# Shaping a nanobody against gamma-glutamylcyclotransferase

The starting design is a nanobody that rests all three CDR loops on a Novosphingobium gamma-glutamylcyclotransferase. Every structure and binding outcome here is predicted, not measured.

Target: MTGVRGRLFFFYGTLTHEHDNPTSAAAMRLLEPIGHGAVRGELRVVAHGAGWYPVLTPRRQGGWVQGWLYSPRQGFDRRILAQFDRYEEADRRWPEYRRKRVNVRIGVRRVLAEAYIHARALHPGLKRVPSGDFSAFVARCGAKSFASGTGKGARR

Starting design: DVQLVESGGGLVQPGGSLRLSCAASGDISRFKFVGWYRQAPGKQRELVATIVGKFNHEYADSVKGRFTISRDNAKNTVYLQMNSLRPEDTAVYYCNALKFRGDPRDTEYWGQGTLVTVSS

This is the structural model for those sequences.
């Protein structure tokens, strides 16, 4: 009906209302958090500078990656979507992340939402987080999440 | 507490149309998830259509192009317009709503259902 405004988004890392992210703050104001949810898959993290950033690998079975489901507000359009794609560097030729649709569990229901998922081969530098909860991982480790200005997939 | 009451079910011939209504006793605009599910005899309850947030409308593959979900917040009502009905659409249809899924105390609300029978 409204093109990109009819899409839902699942964020499980630094692009959530639970993290300070000044690079994307204006774009995040055009998204409303509508529920805590999970995607079936594996969460891994990458150390970068003084912080961490997460990658999600969807699976048909196994554990769950925790995150938040978002619905666009009035004013969300293709320019705003492009800002998220640039932040995640998903508009590059060989991206670390691709924006894909995933099934998000909310309670007993499932909804289809777009998420930035890992698009490269796994390697030993990707540390598994068995809980699937990036915010809890960062809090427990006393480390900062990946800061603005460098993008989620900019550095290995 | 919110009560959901479905109406509009009945007997209809294949190819016909029905419009289901779900009246809520409270302010439906506060619900982030509203939808319709159905359960045929001997089968599990399945999703038919949902509205999530303000602009997202999703449908089961079996009903895409034939069914349309809508909501009228001023009337506290959710609708399901069902066109080109088929015998396999025969089921009890249930209205469902959830405010927000971030508080363990949030309650999922269900109506008691309305029967739709599609038969010649």
């Amino acid at each position: 009906m409204t093109g990109v405004r009819g899409r839902l988004f699942f964020f499980y890392g630094t692009l959530t209302h639970e993290h300070d992210n000044p690079t994307s703050a204006a774009a995040m104001r055009l998204l409303e958090p509508i529920g805590h949810g999970a995607v079936r898959g594996e969460l891994r993290v990458v150390a970068h500078g003084a912080g961490w950033y997460p990658v999600l690998t969807p699976r048909r079975q196994g554990g769950w990656v925790q995150g938040w489901l978002y619905s666009p507000r009035q004013g969300f359009d293709r320019r705003i979507l492009a800002q998220f794609d640039r932040y995640e560097e998903a508009d590059r030729r060989w991206p670390e992340y691709r924006r894909k649709r995933v099934n998000v569990r909310i309670g007993v229901r499932r909804v289809l939402a777009e998420a930035y998922i890992h698009a490269r081969a796994l390697h030993p530098g990707l540390k598994r987080v068995p809980s699937g909860d990036f915010s809890a991982f960062v809090a427990r480790c006393g480390a900062k999440s990946f800061a603005s200005g460098t993008g989620k997939g900019a550095r290995r | 507490d919110v009560q959901l009451v479905e109406s509009g079910g009945g007997l209809v011939q294949p190819g016909g149309s029905l419009r289901l209504s779900c009246a809520a006793s409270g302010d439906i605009s506060r619900f982030k998830f509203v939808g319709w599910y159905r359960q045929a005899p001997g089968k599990q309850r399945e999703l038919v259509a949902t509205i999530v947030g303000k602009f997202n409308h999703e449908y089961a593959d079996s009903v895409k192009g034939r069914f349309t979900i809508s909501r009228d917040n001023a009337k506290n009502t959710v609708y399901l317009q069902m066109n080109s009905l088929r015998p396999e659409d025969t089921a009890v249809y249930y209205c469902n709503a959830l405010k927000f899924r971030g508080d363990p105390r949030d309650t999922e609300y269900w109506g008691q259902g309305t029967l739709v029978t599609v038969s010649s």

Numbering is sequential along each chain, not an antibody scheme. In CDR1, Lys32 pairs with target Glu32, and Phe33 lies against target Ile34, Leu69, Ile106 and Arg109. CDR2 covers target Arg5, Gly6 and Leu8. In CDR3, Phe100 meets target Ile34 and Trp68, while Asn96 and Glu108 hold target Arg109.

Changes are always in the binder, and each mutant is built from and compared with the best design so far.

## Mutant 1

Problem: How do Asn56 to Thr and Leu98 to Tyr affect affinity?

Solution: Predicted affinity decreases sharply. Asn56 originally hydrogen-bonds to the target's Gly6 backbone, while Leu98 grazes target Ile106 and Arg109. No reliable pose emerges, so neither change can be singled out.

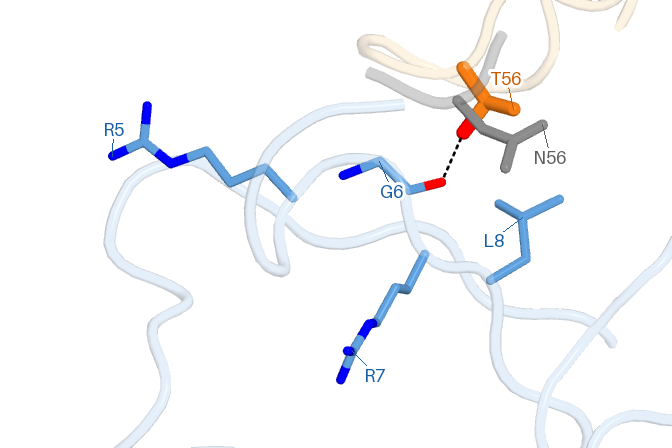
Asn56 to Thr near Arg5, Gly6 and Leu8, with the old side chain gray, the new orange and target residues blue. Throughout, dashed lines are the polar contacts of just the one model drawn; the text goes by what most predictions agree on, which may be fewer bonds.

## Mutant 2

Problem: Is binding better or worse after Val52 to Ile, Phe55 to Gly, Phe100 to Gln and Glu108 to Asp?

Solution: Much worse, the prediction says, with no dependable pose. Removing the rings that cover target Arg5, Ile34 and Trp68 may cost too much packing.

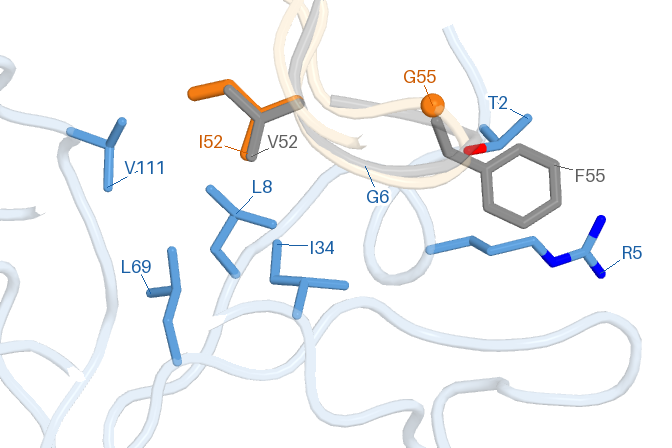
Val52 to Ile and Phe55 to Gly, overlaid on the earlier pose near target Arg5 and Leu8.

## Mutant 3

Problem: How do Phe33 to Leu, Gly53 to Ser, Asn96 to Lys and Phe100 to Asp alter the interaction?

Solution: The modelled interaction is greatly diminished, and its geometry is uncertain. Lysine could repel target Arg109, Asn96's partner, and aspartate seems ill suited to nonpolar target Ile34.

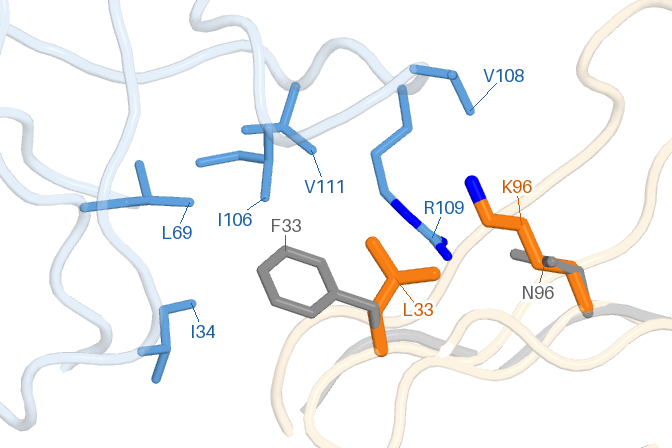
Phe33 to Leu and Asn96 to Lys, overlaid on the earlier pose near target Ile34 and Arg109.

## Mutant 4

Problem: Phe55 to Tyr, Asn96 to His, Leu98 to Val and Phe100 to Arg: good idea or bad?

Solution: Bad; predicted binding drops steeply, leaving no trustworthy pose. Histidine may disturb position 96's hydrogen bond to target Arg109, but any of these changes could contribute.

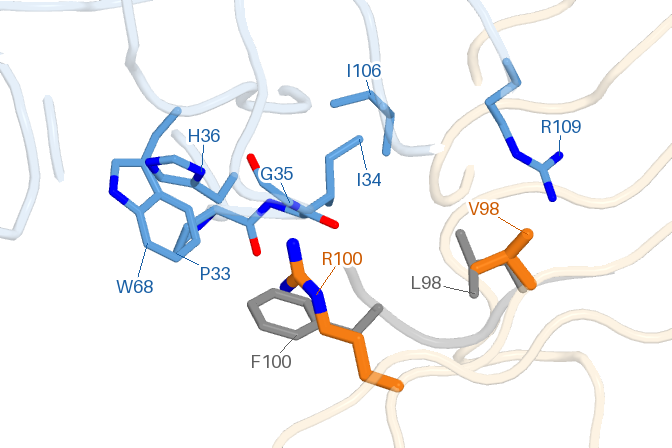
Phe100 to Arg and Leu98 to Val, overlaid on the earlier pose near target Trp68 and Ile106.

## Mutant 5

Problem: How do Phe33 to Pro, Phe55 to Leu, Glu58 to Lys and Glu108 to Lys affect the thermodynamic favourability of binding?

Solution: Computed favourability goes far down, with no settled pose. Proline may distort CDR1, and Lys108 replaces a salt bridge to target Arg109 with likely repulsion.

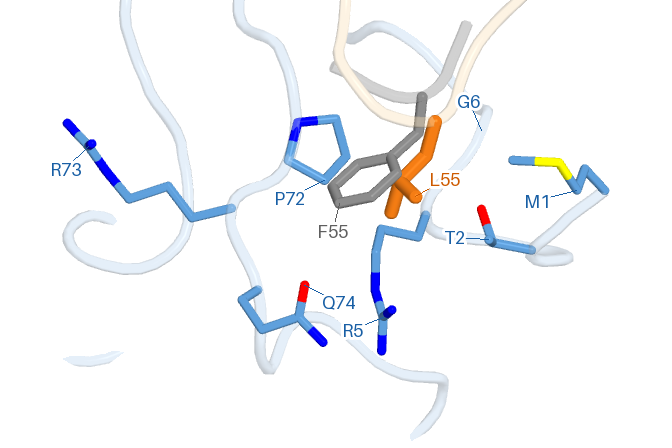
Phe55 to Leu, overlaid on the earlier pose near target Arg5, Pro72 and Arg73.

## Mutant 6

Problem: What do Phe33 to Ile and Leu98 to Tyr do to affinity?

Solution: Predicted affinity increases greatly, and both changes carry forward. Ile33 keeps target Ile34, Ile106 and Arg109 but gives up Leu69. Where leucine made only glancing contact, Tyr98 packs against target Gly35, Ile106 and Gly107 and hydrogen-bonds to the His36 backbone. Its longer, hydroxyl-tipped side chain plausibly fills unused space, though the pair shares the credit.

Elsewhere, binder Tyr37 and Thr50 reach target Arg109, and the binder's Lys54 backbone hydrogen-bonds to target Ser71.

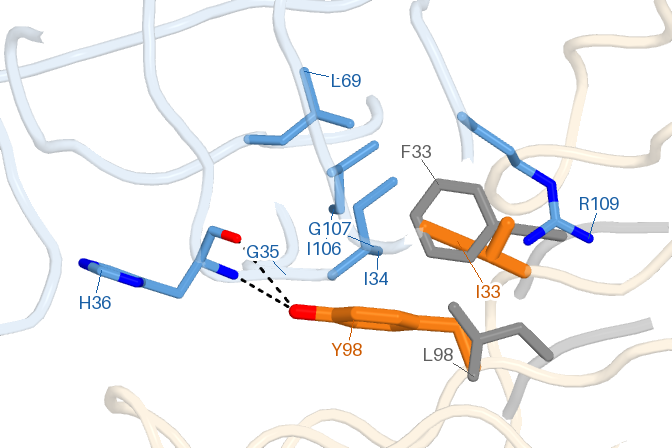
Phe33 to Ile and Leu98 to Tyr near target Ile34, His36 and Ile106.

## Mutant 7

Problem: Is binding better or worse after Lys32 to Asn and Phe100 to Gln?

Solution: Far worse, as modelled, and no convincing pose remains. The pair removes both the charge that pairs with target Glu32 and the ring spanning target Pro33 to Gly35 and Trp68, perhaps too much at once.

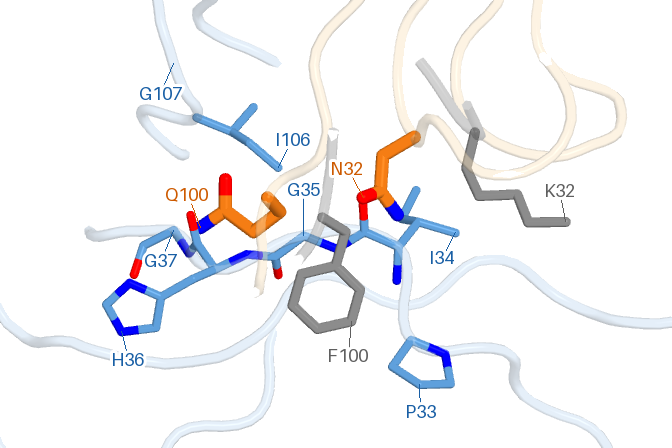
Phe100 to Gln and Lys32 to Asn, overlaid on the earlier pose near target Pro33, Ile34 and Gly35.

## Mutant 8

Problem: How do Ile33 to Val and Thr50 to Gly alter the interaction?

Solution: The predicted interaction is diminished. The shorter Val33 loses target Ile34 and Ile106, and Gly50 lacks threonine's hydrogen bond to target Arg109. Binder Leu47 and Glu58 reach that arginine, but Asn96 lets go and the bond to target Ser71 disappears. Trimming both side chains apparently loosens the fit.

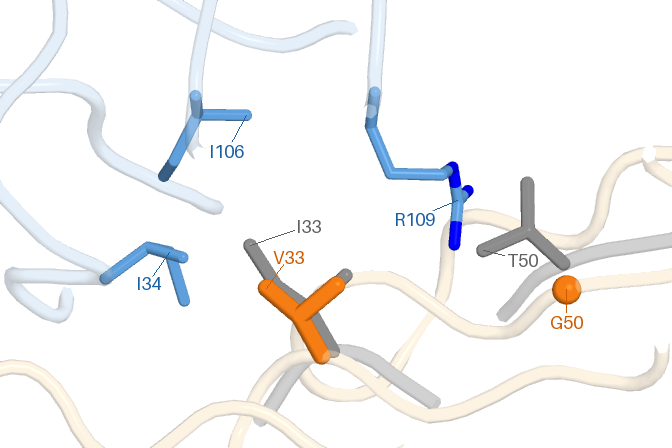
Ile33 to Val and Thr50 to Gly near target Ile34, Ile106 and Arg109.

## Mutant 9

Problem: Ile33 to Tyr, Val34 to Lys, Asn96 to Ser and Phe100 to Ala: good idea or bad?

Solution: Bad; computed binding plunges, with no credible pose. Lys34 puts positive charge near target Arg109, Ser96 may fall short of it, and Ala100 offers target Trp68 little surface.

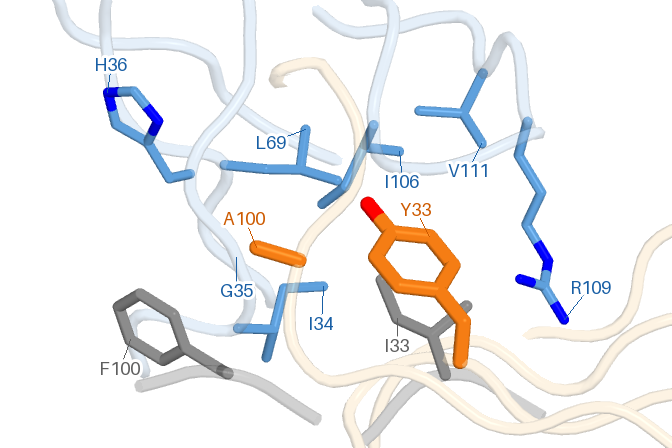
Ile33 to Tyr and Phe100 to Ala, overlaid on the earlier pose near target Ile34 and Arg109.

## Mutant 10

Problem: How do Gly35 to Trp, Phe100 to Asn, Asp103 to Ser and Pro104 to Gln affect the favourability of binding?

Solution: It goes down in the prediction. Trp35 packs against target Arg109, possibly displacing binder Ile33 and Thr50, which lose that contact. Asn100 keeps target Gly35 and Trp68 but not Pro33 or Ile34. Positions 103 and 104 stop brushing target His36.

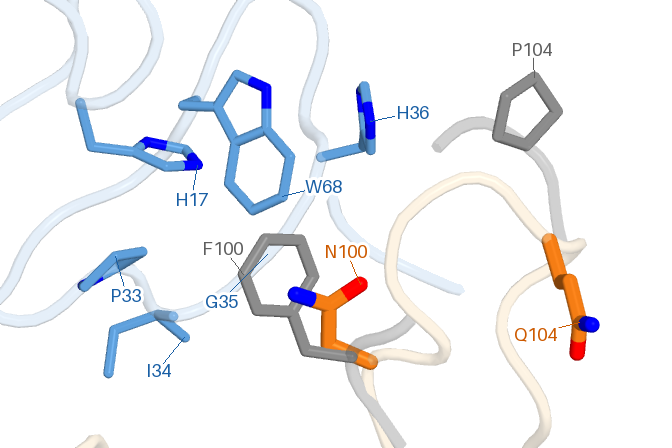
Phe100 to Asn and Pro104 to Gln near target Ile34, His36 and Trp68.

## Mutant 11

Problem: What does Asn56 to Thr alone do to affinity?

Solution: Predicted affinity decreases sharply. Threonine still bonds to the target's Gly6 backbone and touches Leu8, so its own contacts do not explain the fall. The binder's Lys54 backbone loses target Ser71, suggesting that the branched side chain shifts CDR2.

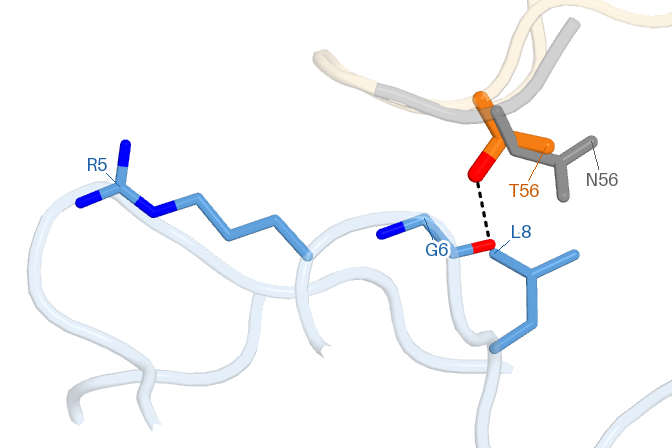
Asn56 to Thr near target Arg5, Gly6 and Leu8.

## Mutant 12

Problem: Is binding better or worse after Asn56 to Ser?

Solution: Worse, by prediction. Serine keeps target Leu8 but loses the Gly6 hydrogen bond. Since threonine retains that bond and fares worse still, asparagine's shape probably matters as well as its bonding.

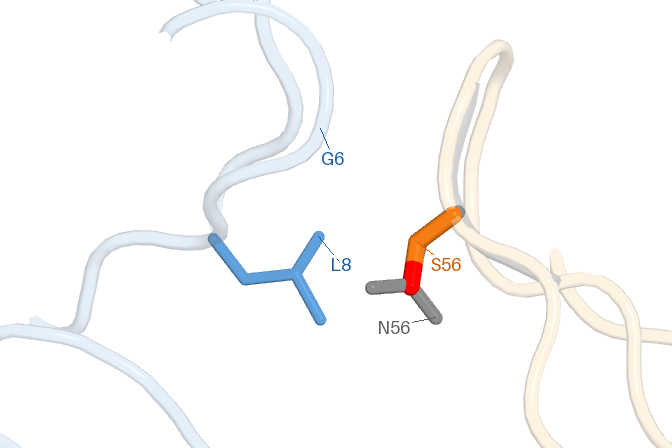
Asn56 to Ser near target Gly6 and Leu8.

## Mutant 13

Problem: How does Glu108 to Asp alter the interaction?

Solution: The modelled interaction is enhanced, and Asp108 carries forward. It retains the salt bridge to target Arg109 and the packing and backbone hydrogen bond at target Val108. Contact with target Gly107 goes, as do some contacts of binder Ile33, Tyr37 and Thr50. These losses do not explain a gain; perhaps the shorter acid sacrifices less flexibility on binding.

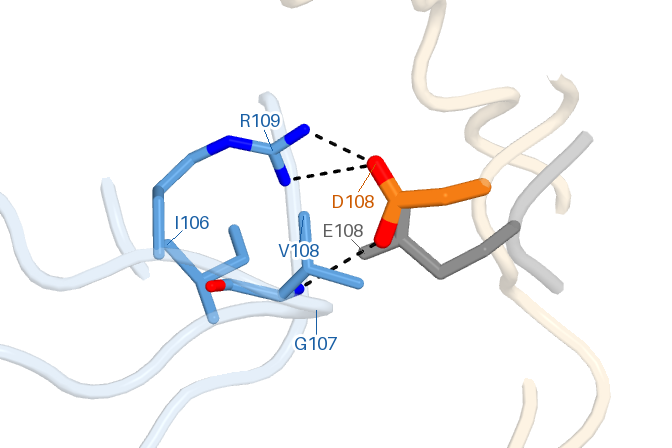
Glu108 to Asp near target Val108 and Arg109.

## Mutant 14

Problem: Lys32 to Asn, Phe55 to Tyr, Phe100 to Arg and Pro104 to Arg: good idea or bad?

Solution: Good; predicted affinity rises, and all four carry forward. Where proline had no lasting contact, Arg104 forms salt bridges with target Glu18 and Asp133 and packs against His36. Tyr55 keeps target Arg5, Pro72 and Arg73. Asn32 gives up target Glu32, while Arg100 keeps Gly35 and Trp68 but loses Pro33 and Ile34. The new charge pairs may outweigh these losses, though no mutant isolates them.

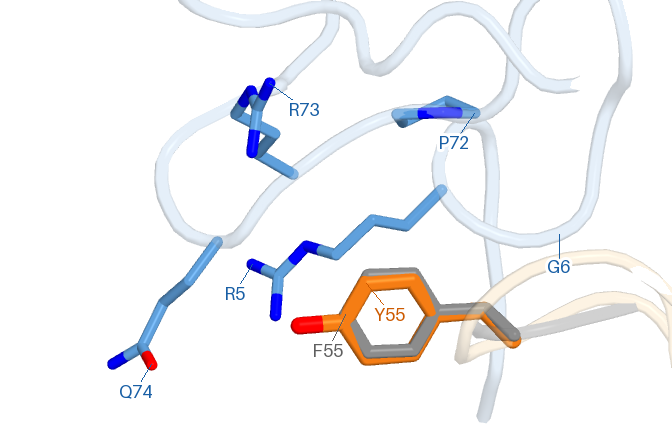
Phe55 to Tyr near target Arg5, Pro72 and Arg73.

## Mutant 15

Problem: How do Asn56 to Thr, Arg100 to Gln, Gly102 to Glu and Thr107 to Lys affect the favourability of binding?

Solution: Computed favourability goes down. Thr56 keeps its contacts, Gln100 adds a bond to the target's His36 backbone, and Glu102 and Lys107 find no steady partner. Binder Arg104, however, loses target Asp133 and His36. That loss may contribute, as may Thr56, already unfavourable alone.

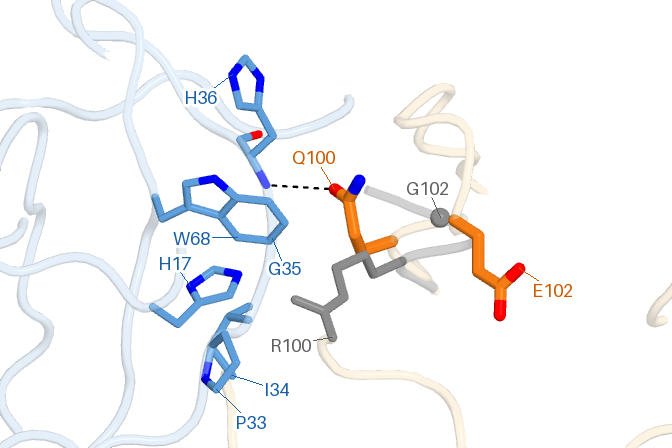
Arg100 to Gln and Gly102 to Glu near target Gly35, His36 and Trp68.

## Mutant 16

Problem: What do Asn32 to Glu, Gly53 to Asn, Tyr55 to Ser and Asn96 to Glu do to affinity?

Solution: Predicted affinity decreases sharply, and the pose is unresolved. Ser55 removes the ring lying on target Arg5, Pro72 and Arg73, and the binder's new Glu32 may repel the target's Glu32.

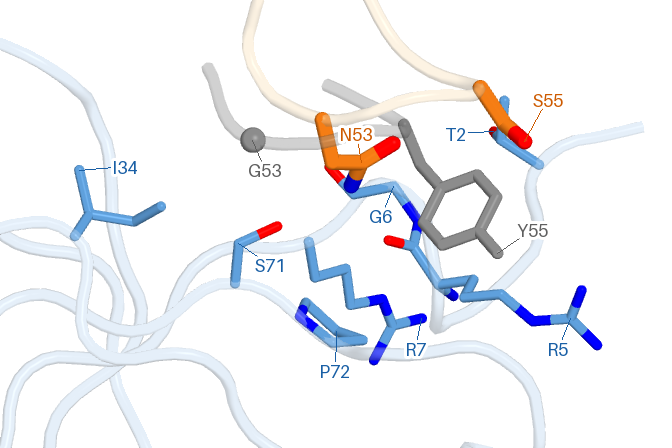
Tyr55 to Ser and Gly53 to Asn, overlaid on the earlier pose near target Arg5, Ser71 and Pro72.

## What this target wants

Mutant 14 is the best overall, with a confidently modelled interface and far better predicted binding than the start.

Final design: DVQLVESGGGLVQPGGSLRLSCAASGDISRFNIVGWYRQAPGKQRELVATIVGKYNHEYADSVKGRFTISRDNAKNTVYLQMNSLRPEDTAVYYCNAYKRRGDRRDTDYWGQGTLVTVSS

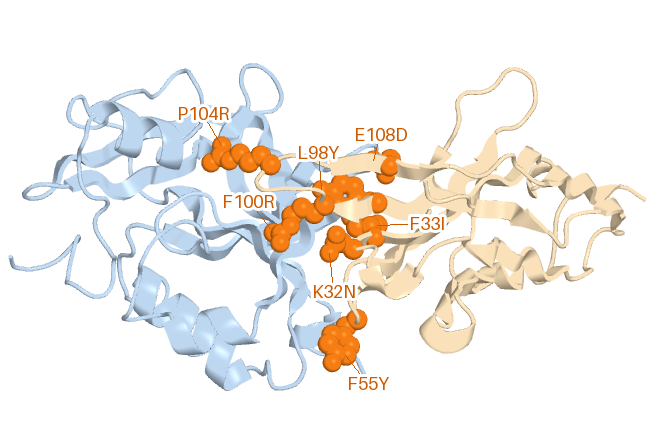
The final complex, with the target pale blue, the binder pale orange and changed side chains as orange spheres.

The predictions favour binder Ile33 and Tyr98 on the target surface formed by Ile34, Ile106 and Arg109, with Asn96 and the short acid Asp108 holding Arg109. In CDR2, they favour an aromatic ring at 55 over target Arg5, Pro72 and Arg73, and asparagine at 56 against Gly6. In CDR3, they favour a large side chain at 100 on target Trp68, and arginine at 104 reaching Glu18 and Asp133.

The clearest changes to avoid are Asn56 to Thr or Ser, each tested alone. Replacing Asn96, placing lysine near target Arg109, and putting small residues at 33, 55 or 100 also fare poorly in the predictions, but those changes are tested only in combination.